Binder design against a PD-(D/E)XK nuclease family transposase

The target is a PD-(D/E)XK nuclease family transposase from Eubacteriales, possibly a single domain of it.

Target sequence: MKPAIQIGLLNFTLFPEHPEFYATYKLLNVKNHTVYSDKLQLSVLDLTQIHLATDEDKACHIDFWASLFKARTWEELHMLSQNNEYLKEASETVYHLTQEEKVRLQCQAREDYYRRMKGIQEKIEAQEELLAQKDAEIAALKKLLAEK

Starting minibinder sequence: LSLFLQLLPAKFDVESTEREGPNSSETIYEGVDDDGDELYVEIYTFRDEDGELRYFINLIITFN

The predicted pose of the binder on its target:
């Protein structure tokens, strides 16, 4: 069995009665509690529960990485890079990778897309219909010119 | 979704698969880097009972 890392990232709490930020689940024998295999585990990060990070989580910087993953805007990313000198290089690397206009625009549109769908969808459909009408008009004019 | 996830295809030589359901969608990225390490990312999104968009992202990296 090759070594692997598996992590599940959630924007909701899986077990509301027992909320945790970073949880690790293993298979074990229910009678003697021995772990079946160290190579078979599920780690889960609840991105809504960063405030529950333990001192051990913070020592491993798991709360910082969760915040970095959760960042949706350039302003949030920039604030993260200013608040942690030790991890500033990692934050600035993500920032520089997203300096390109294409990547930044994609990230912004993707993070806001689902909240804006109805109004924008109707406008886009109207524009697509207009473009299709103009394309048909151009094709018809080209055909008439060729028949001359 | 996060800025970090949108950069993953640029870092790995990845292929993607998408599925769309009535209340959910699934995107899978699979790739291998120059060292032969394998990447698998599954992004599952769905709307809960209140209409809120939720996601579960399964990230697996296999070291070769």
């Amino acid at each position: 069995m090759k070594p692997a890392i598996q992590i599940g990232l959630l924007n909701f709490t899986l077990f509301p009665e027992h909320p945790e930020f970073y949880a690790t689940y293993k298979l074990l024998n229910v009678k003697n509690h021995t772990v079946y295999s160290d190579k078979l585990q599920l780690s889960v990060l609840d991105l809504t529960q960063i405030h529950l990070a333990t001192d051990e989580d913070k020592a491993c910087h798991i709360d910082f990485w969760a915040s970095l993953f959760k960042a949706r805007t350039w302003e949030e990313l920039h604030m993260l890079s200013q608040n942690n000198e030790y991890l500033k290089e990692a934050s600035e690397t993500v920032y520089h990778l997203t300096q390109e206009e294409k990547v930044r625009l994609q990230c912004q549109a993707r993070e806001d897309y689902y909240r804006r769908m109805k109004g924008i969808q109707e406008k886009i459909e109207a524009q697509e219909e207009l473009l299709a009408q103009k394309d048909a008009e151009i094709a018809a004019l080209k055909k008439l010119l060729a028949e001359k | 979704l996060s800025l970090f996830l949108q950069l993953l295809p640029a870092k790995f030589d990845v292929e993607s698969t998408e599925r769309e359901g009535p209340n959910s969608s699934e995107t899978i990225y699979e790739g291998v880097d120059d060292d032969g390490d394998e990447l698998y990312v599954e992004i599952y999104t769905f709307r809960d009972e209140d209409g809120e968009l939720r996601y579960f992202i399964n990230l697996i990296i296999t070291f070769n």

All structures and binding effects described here are computed predictions, and none has been measured.

The starting binder is the first template. One candidate puts leucine in place of its Ile60 and valine in place of its Ile61, and is predicted to be harmless. In the binder's fourth strand, position 60 still lies against target Gln6, and position 61 keeps its backbone hydrogen bond with target Ile5. Such conservative swaps seem to preserve the strand pairing, and the template stays.

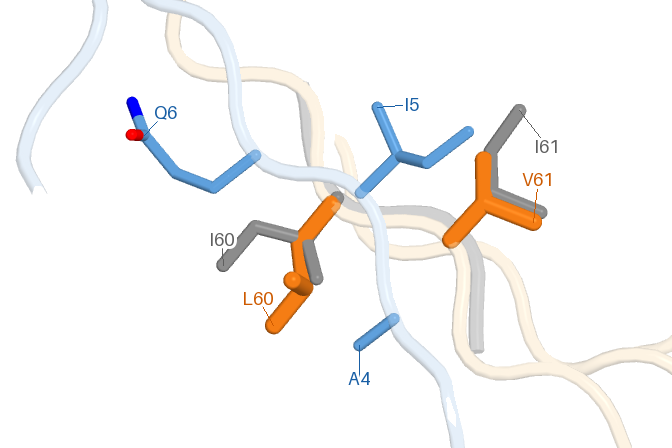
Leucine 60 and valine 61 by target Ala4, Ile5 and Gln6, with old side chains gray, new ones orange and target residues blue. Throughout, dashed lines are the polar contacts of just the one model drawn; the description keeps to bonds found in a majority of the models.

The next candidate has lysine in place of Gln6, histidine in place of Glu15, and phenylalanine in place of both Leu7 and Leu59. Predicted affinity is about unchanged. In a shifted pose, helix position 7 trades target Leu97 and Thr98 for Trp74. Phe59 reaches target Leu9 and Phe69, but binder Ile57 loses Leu9, so gains and losses may cancel.

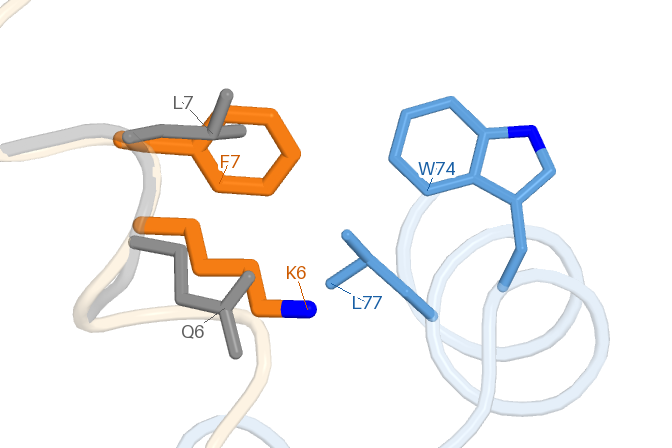
Phenylalanine 7 and lysine 6, with target Trp74 and Leu77.

Tyrosine in place of Phe12 and phenylalanine in place of Leu53 are together predicted to be helpful, and both enter the template. The contacts do not explain why: binder position 12 has no steady target partner, and position 53 keeps its backbone hydrogen bond to target Asn11.

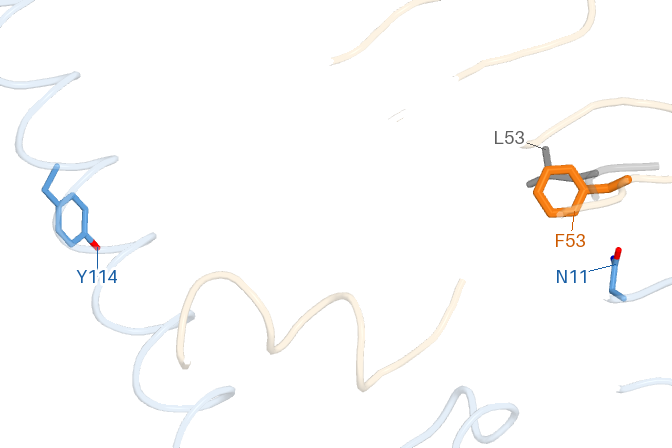
Phenylalanine 53 with target Asn11 and Tyr114.

Leucine in place of both Tyr55 and Ile60 is expected to reduce affinity. The shorter side chain at 55 loses target Leu47, the binder shifts, and hydrogen bonds from its Ser2 and Arg54 disappear. Leucine at 60 was tolerated earlier, which points to position 55.

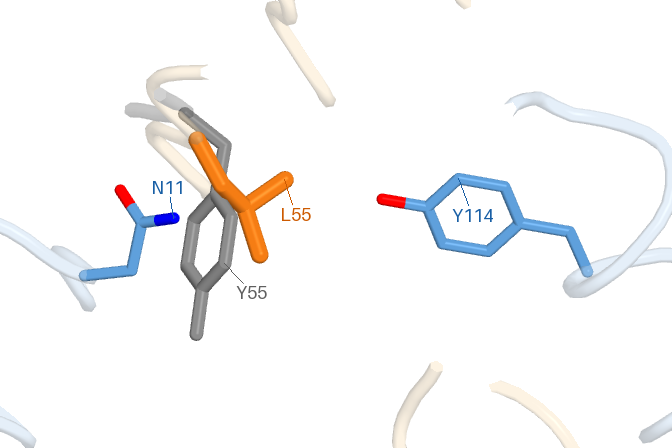
Leucine 55 with target Asn11 and Tyr114.

Methionine in place of Phe53, with leucine in place of Phe63, is predicted to be harmful. Near the binder's C-terminus, Leu63 keeps the backbone bond with target Pro3 but loses the ring's packing against Pro3 and Ile5. Binder Ser2 also lets go of target Phe69 as the pose moves. Either swap could be responsible.

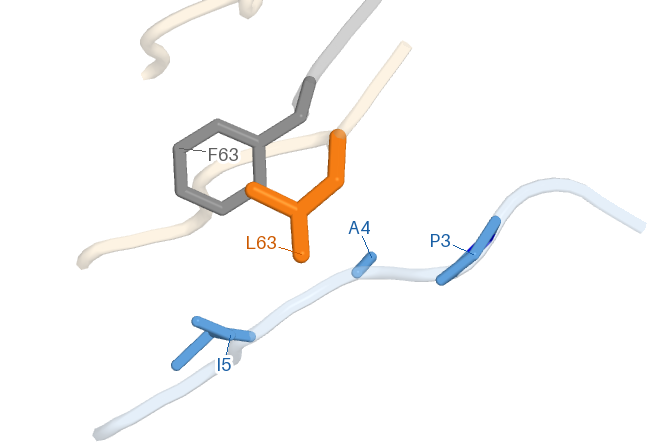
Leucine 63 with target Pro3, Ala4 and Ile5.

Another candidate carries glutamate in place of Ser2, tyrosine in place of Phe4, phenylalanine in place of Tyr55 and tryptophan in place of Phe63. It is expected to reduce affinity. The binder docks differently, and although Phe55 and Trp63 touch more of the target, positions 2 and 4 both leave target Phe69. A charge and a hydroxyl may be poorly suited to that nonpolar patch.

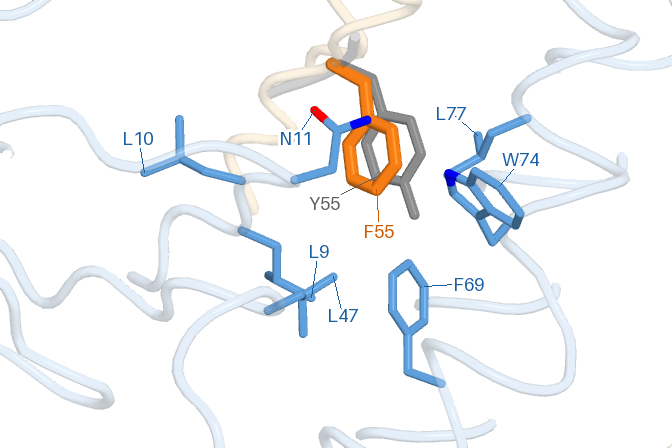
Phenylalanine 55 with target residues including Leu10, Asn11, Leu47, Phe69 and Leu77.

Isoleucine in place of Leu3, alanine in place of Val14, arginine in place of Glu15 and glutamate in place of Tyr55 are expected to enhance affinity. All four join the template. Ile3, in the binder's helix, gains a backbone hydrogen bond with target Ala71 and nestles against Arg72, Thr73, Trp74 and Leu77. Glu55 gives up the tyrosine's packing but keeps its backbone bonds to target Asn11. A better seated helix may contribute, though no swap is isolated.

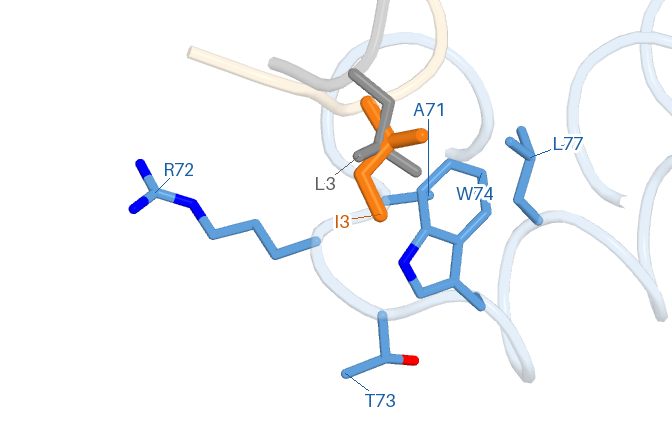
Isoleucine 3 with target Ala71, Arg72, Thr73, Trp74 and Leu77.

Phenylalanine in place of Leu1 and histidine in place of Glu55 are predicted to be very harmful. Position 1 only grazes target Arg72 either way, and His55 keeps the bonds to target Asn11 while adding side-chain contact. These contacts leave the drop unexplained, though losing the negative charge may matter.

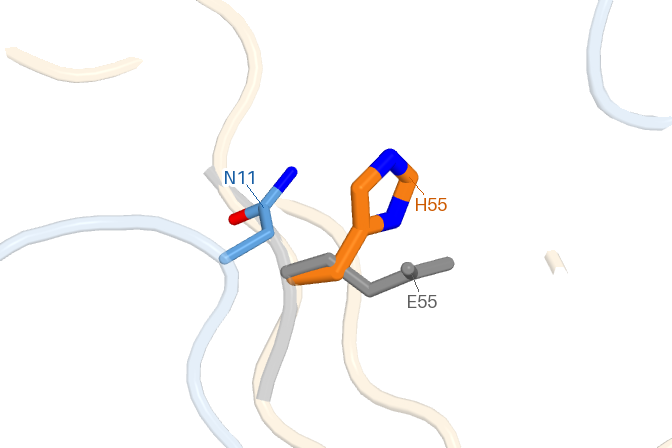
Histidine 55 with target Asn11.

With tyrosine in place of Leu7 and valine in place of Ala10, predicted affinity hardly moves, and neither is kept. Tyr7 rests on target Leu97 and Thr98, where leucine had only brushed Trp74 and Thr98, and Val10 meets target Arg104. Extra contact along this helix need not improve a design.

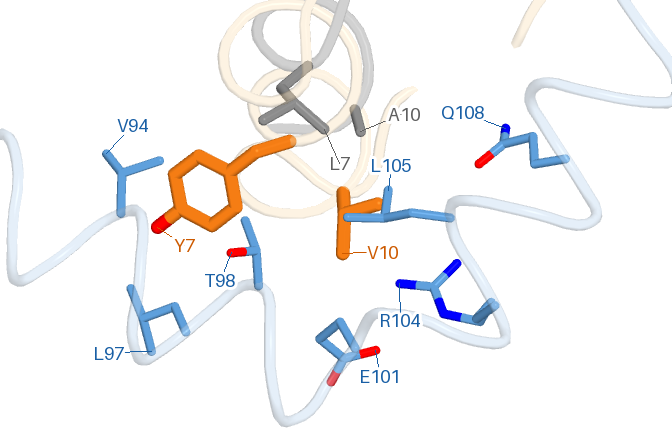
Tyrosine 7 and valine 10, with target residues including Leu97, Thr98 and Arg104.

Asparagine in place of Asp13 and tryptophan in place of Phe46 are predicted to be helpful, and the template takes both. Position 13 has no steady target contact. In the binder's third strand, the broader indole may cover target Phe12 better than the old ring did, and binder Phe53 regains a backbone bond to target Asn11.

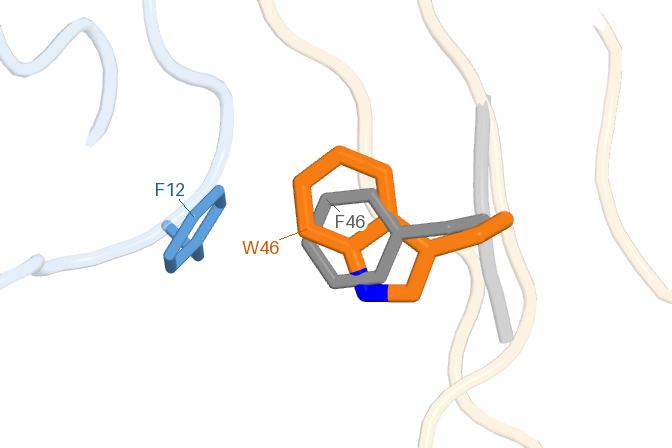
Tryptophan 46 with target Phe12.

Leucine in place of both Phe4 and Phe63 is predicted to be harmless, leaving the template as it is. Leu4 holds target Leu68 and Phe69 and adds Val94, so an aliphatic group seems adequate here. Leu63 again loses its packing against target Pro3 and Ile5, which suggests that this loss can be tolerated.

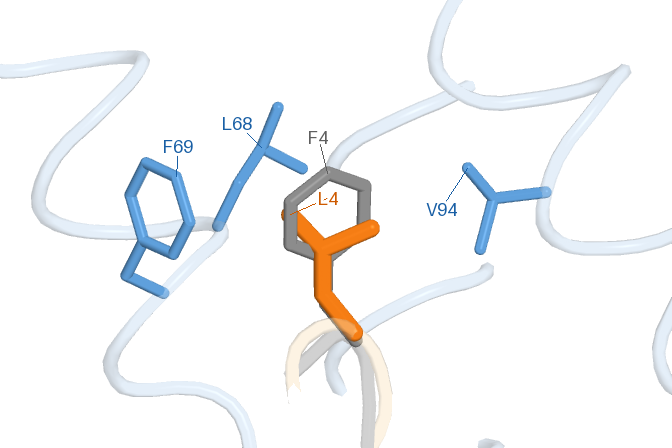
Leucine 4 with target Leu68, Phe69 and Val94.

Phenylalanine in place of Ser2, together with threonine in place of Glu55, is expected to reduce affinity. The ring cannot supply serine's hydrogen bond to the backbone of target Phe69. Binder Leu1 picks up backbone bonds, but Ile3 loses its bond with target Ala71 and Leu5 loses its packing. Thr55 still pairs with target Asn11, without the charge.

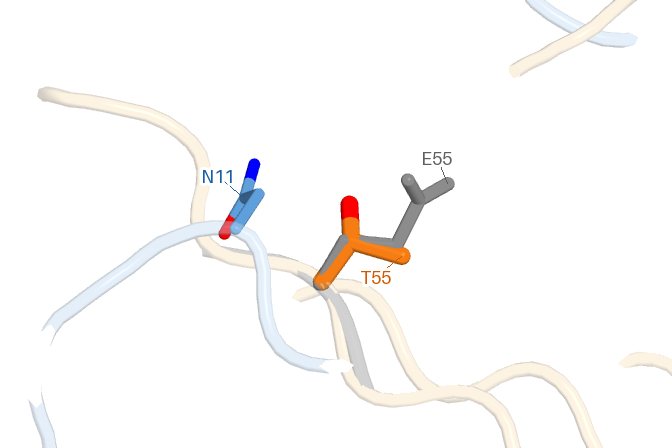
Threonine 55 with target Asn11.

Next come phenylalanine in place of both Leu5 and Leu59, isoleucine in place of Lys11 and proline in place of Ile61. The set is predicted to be very harmful. Proline has no amide hydrogen, and the backbone bond from 61 to target Ile5 vanishes, as does that from binder Phe63 to target Pro3. Frayed strand pairing is the likeliest cause, especially as phenylalanine at 59 was tolerated before.

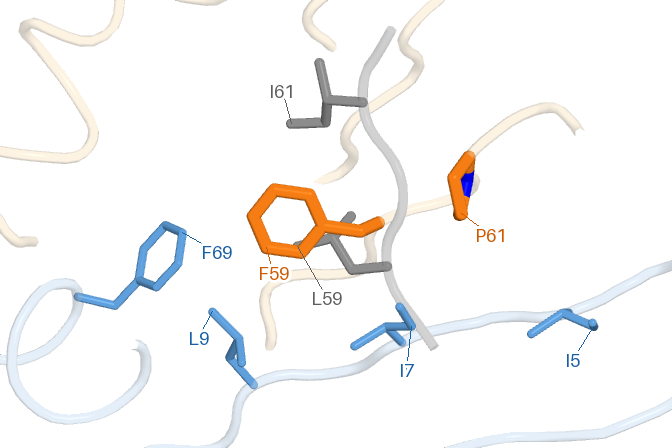
Phenylalanine 59 and proline 61, with target Ile5, Ile7, Leu9 and Phe69.

Lysine in place of Arg54 and leucine in place of Asn58 leave predicted affinity much the same, and are not adopted. Lysine's long chain lies against target Phe12 as arginine's did. Leu58 exchanges a hydrogen bond to target Gln6 for glancing contacts, so that bond appears dispensable.

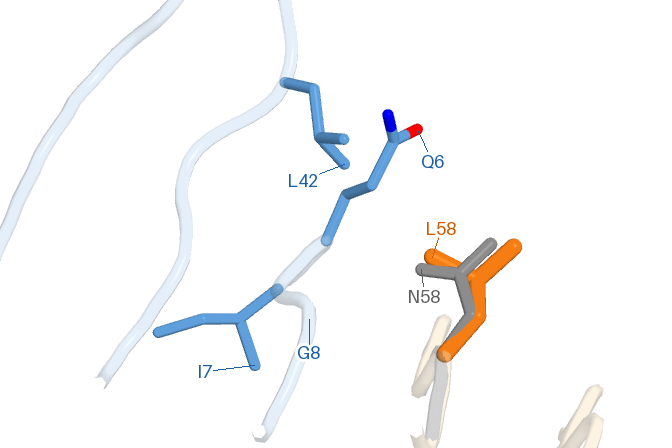
Leucine 58 with target Gln6, Ile7, Gly8 and Leu42.

Isoleucine in place of Pro9 and lysine in place of Glu20 are expected to enhance affinity, and both pass into the template. Neither position contacts the target steadily, and binder Ser2 and Leu5 actually lose some packing. The interface offers no explanation, but removing a proline may steady the binder's helix.

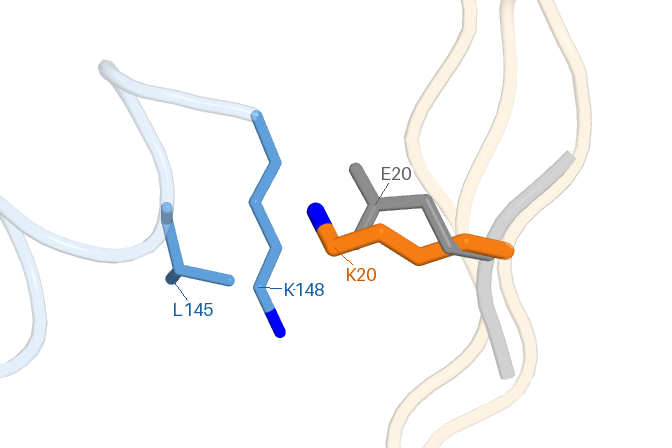
Lysine 20 with target Leu145 and Lys148.

A candidate with methionine in place of Ile3, tryptophan in place of Phe4, valine in place of Leu59 and serine in place of Ile60 is predicted to be harmful. Met3 keeps the old contacts, but Trp4 loses target Trp65 and Leu68. Val59 no longer reaches target Ile7 or Phe69, and Ser60 only skims target Gln6. Poorer nonpolar packing in both helix and strand plausibly accounts for the decline.

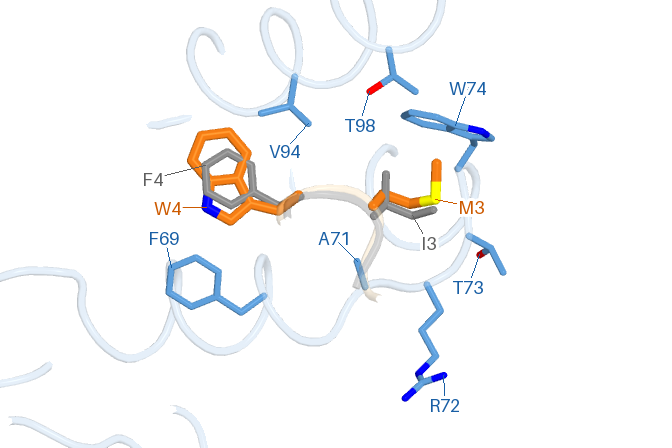
Methionine 3 and tryptophan 4, with target residues including Phe69, Ala71, Arg72 and Trp74.

Aspartate in place of Asn23 and glutamate in place of Asp34 are predicted to be harmless, and the template stands. Both sit in binder loops with no steady target contact before or after, which fits the lack of effect.

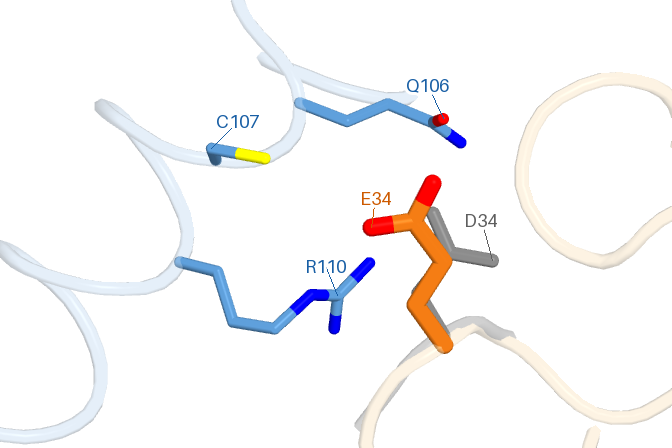
Glutamate 34 with target Gln106, Cys107 and Arg110.

Tyrosine in place of Leu1, arginine in place of Leu8, asparagine in place of Arg15 and alanine in place of Ile61 are expected to reduce affinity sharply. Asn15 removes a like-charge approach to target Arg115, yet Arg8 loses a light touch on target Phe69. Ala61 retains its bond with target Ile5, so the contacts explain little. Alanine may support the strand less well than branched isoleucine or valine.

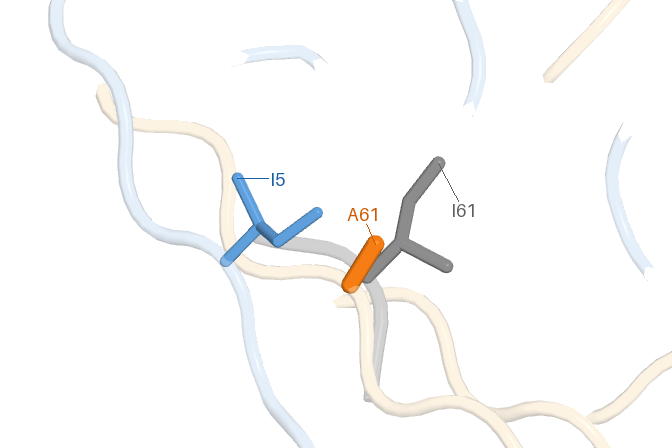
Alanine 61 with target Ile5.

Arginine in place of Gln6 and alanine in place of Ser16 bring no clear change in predicted affinity, and neither is kept. Binder position 6 has no steady partner either way, and position 16 gives up only a faint contact with target Arg116.

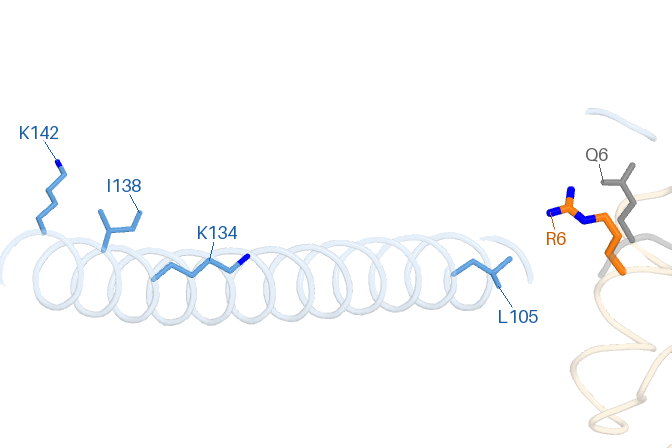
Arginine 6 with target Leu105, Lys134, Ile138 and Lys142.

The best design is the template completed by the swaps at 9 and 20. It also carries Ile3, Tyr12, Asn13, Ala14, Arg15, Trp46, Phe53 and Glu55. It is predicted to bind far better than the start, with a confidently modelled interface.

Final sequence: LSIFLQLLIAKYNARSTERKGPNSSETIYEGVDDDGDELYVEIYTWRDEDGEFREFINLIITFN

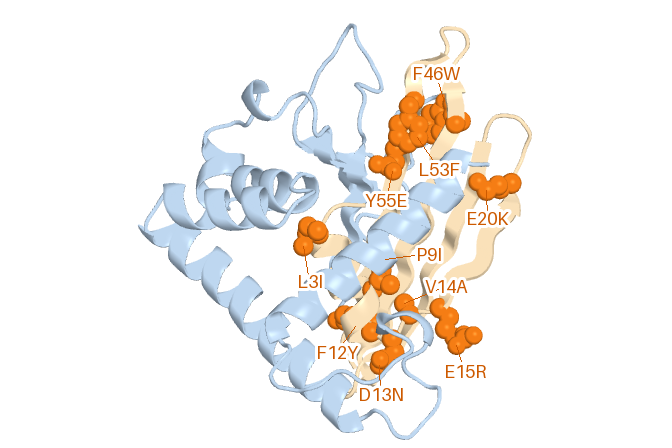
The final complex, with the target pale blue, the binder pale orange and side chains that differ from the start as orange spheres.

For this target, the predictions favor an unbroken binder strand whose positions 55, 57, 59, 61 and 63 pair with target Asn11, Leu9, Ile7, Ile5 and Pro3. Position 61 suits isoleucine or valine, and 59 a nonpolar group large enough to reach target Phe69. Glutamate is favored at 55, where the final model shows a salt bridge to target Arg72, and tryptophan at 46, against target Phe12.

At the binder's N-terminus, they favor serine at 2 to bond with the backbone of target Phe69, isoleucine at 3 against target Arg72 to Trp74, and phenylalanine or leucine at 4 against target Leu68 and Phe69. They argue against proline or alanine at 61, bulky or charged groups at 2, tyrosine or tryptophan at 4, and replacing Glu55. Because swaps came in groups, each of these preferences remains an inference.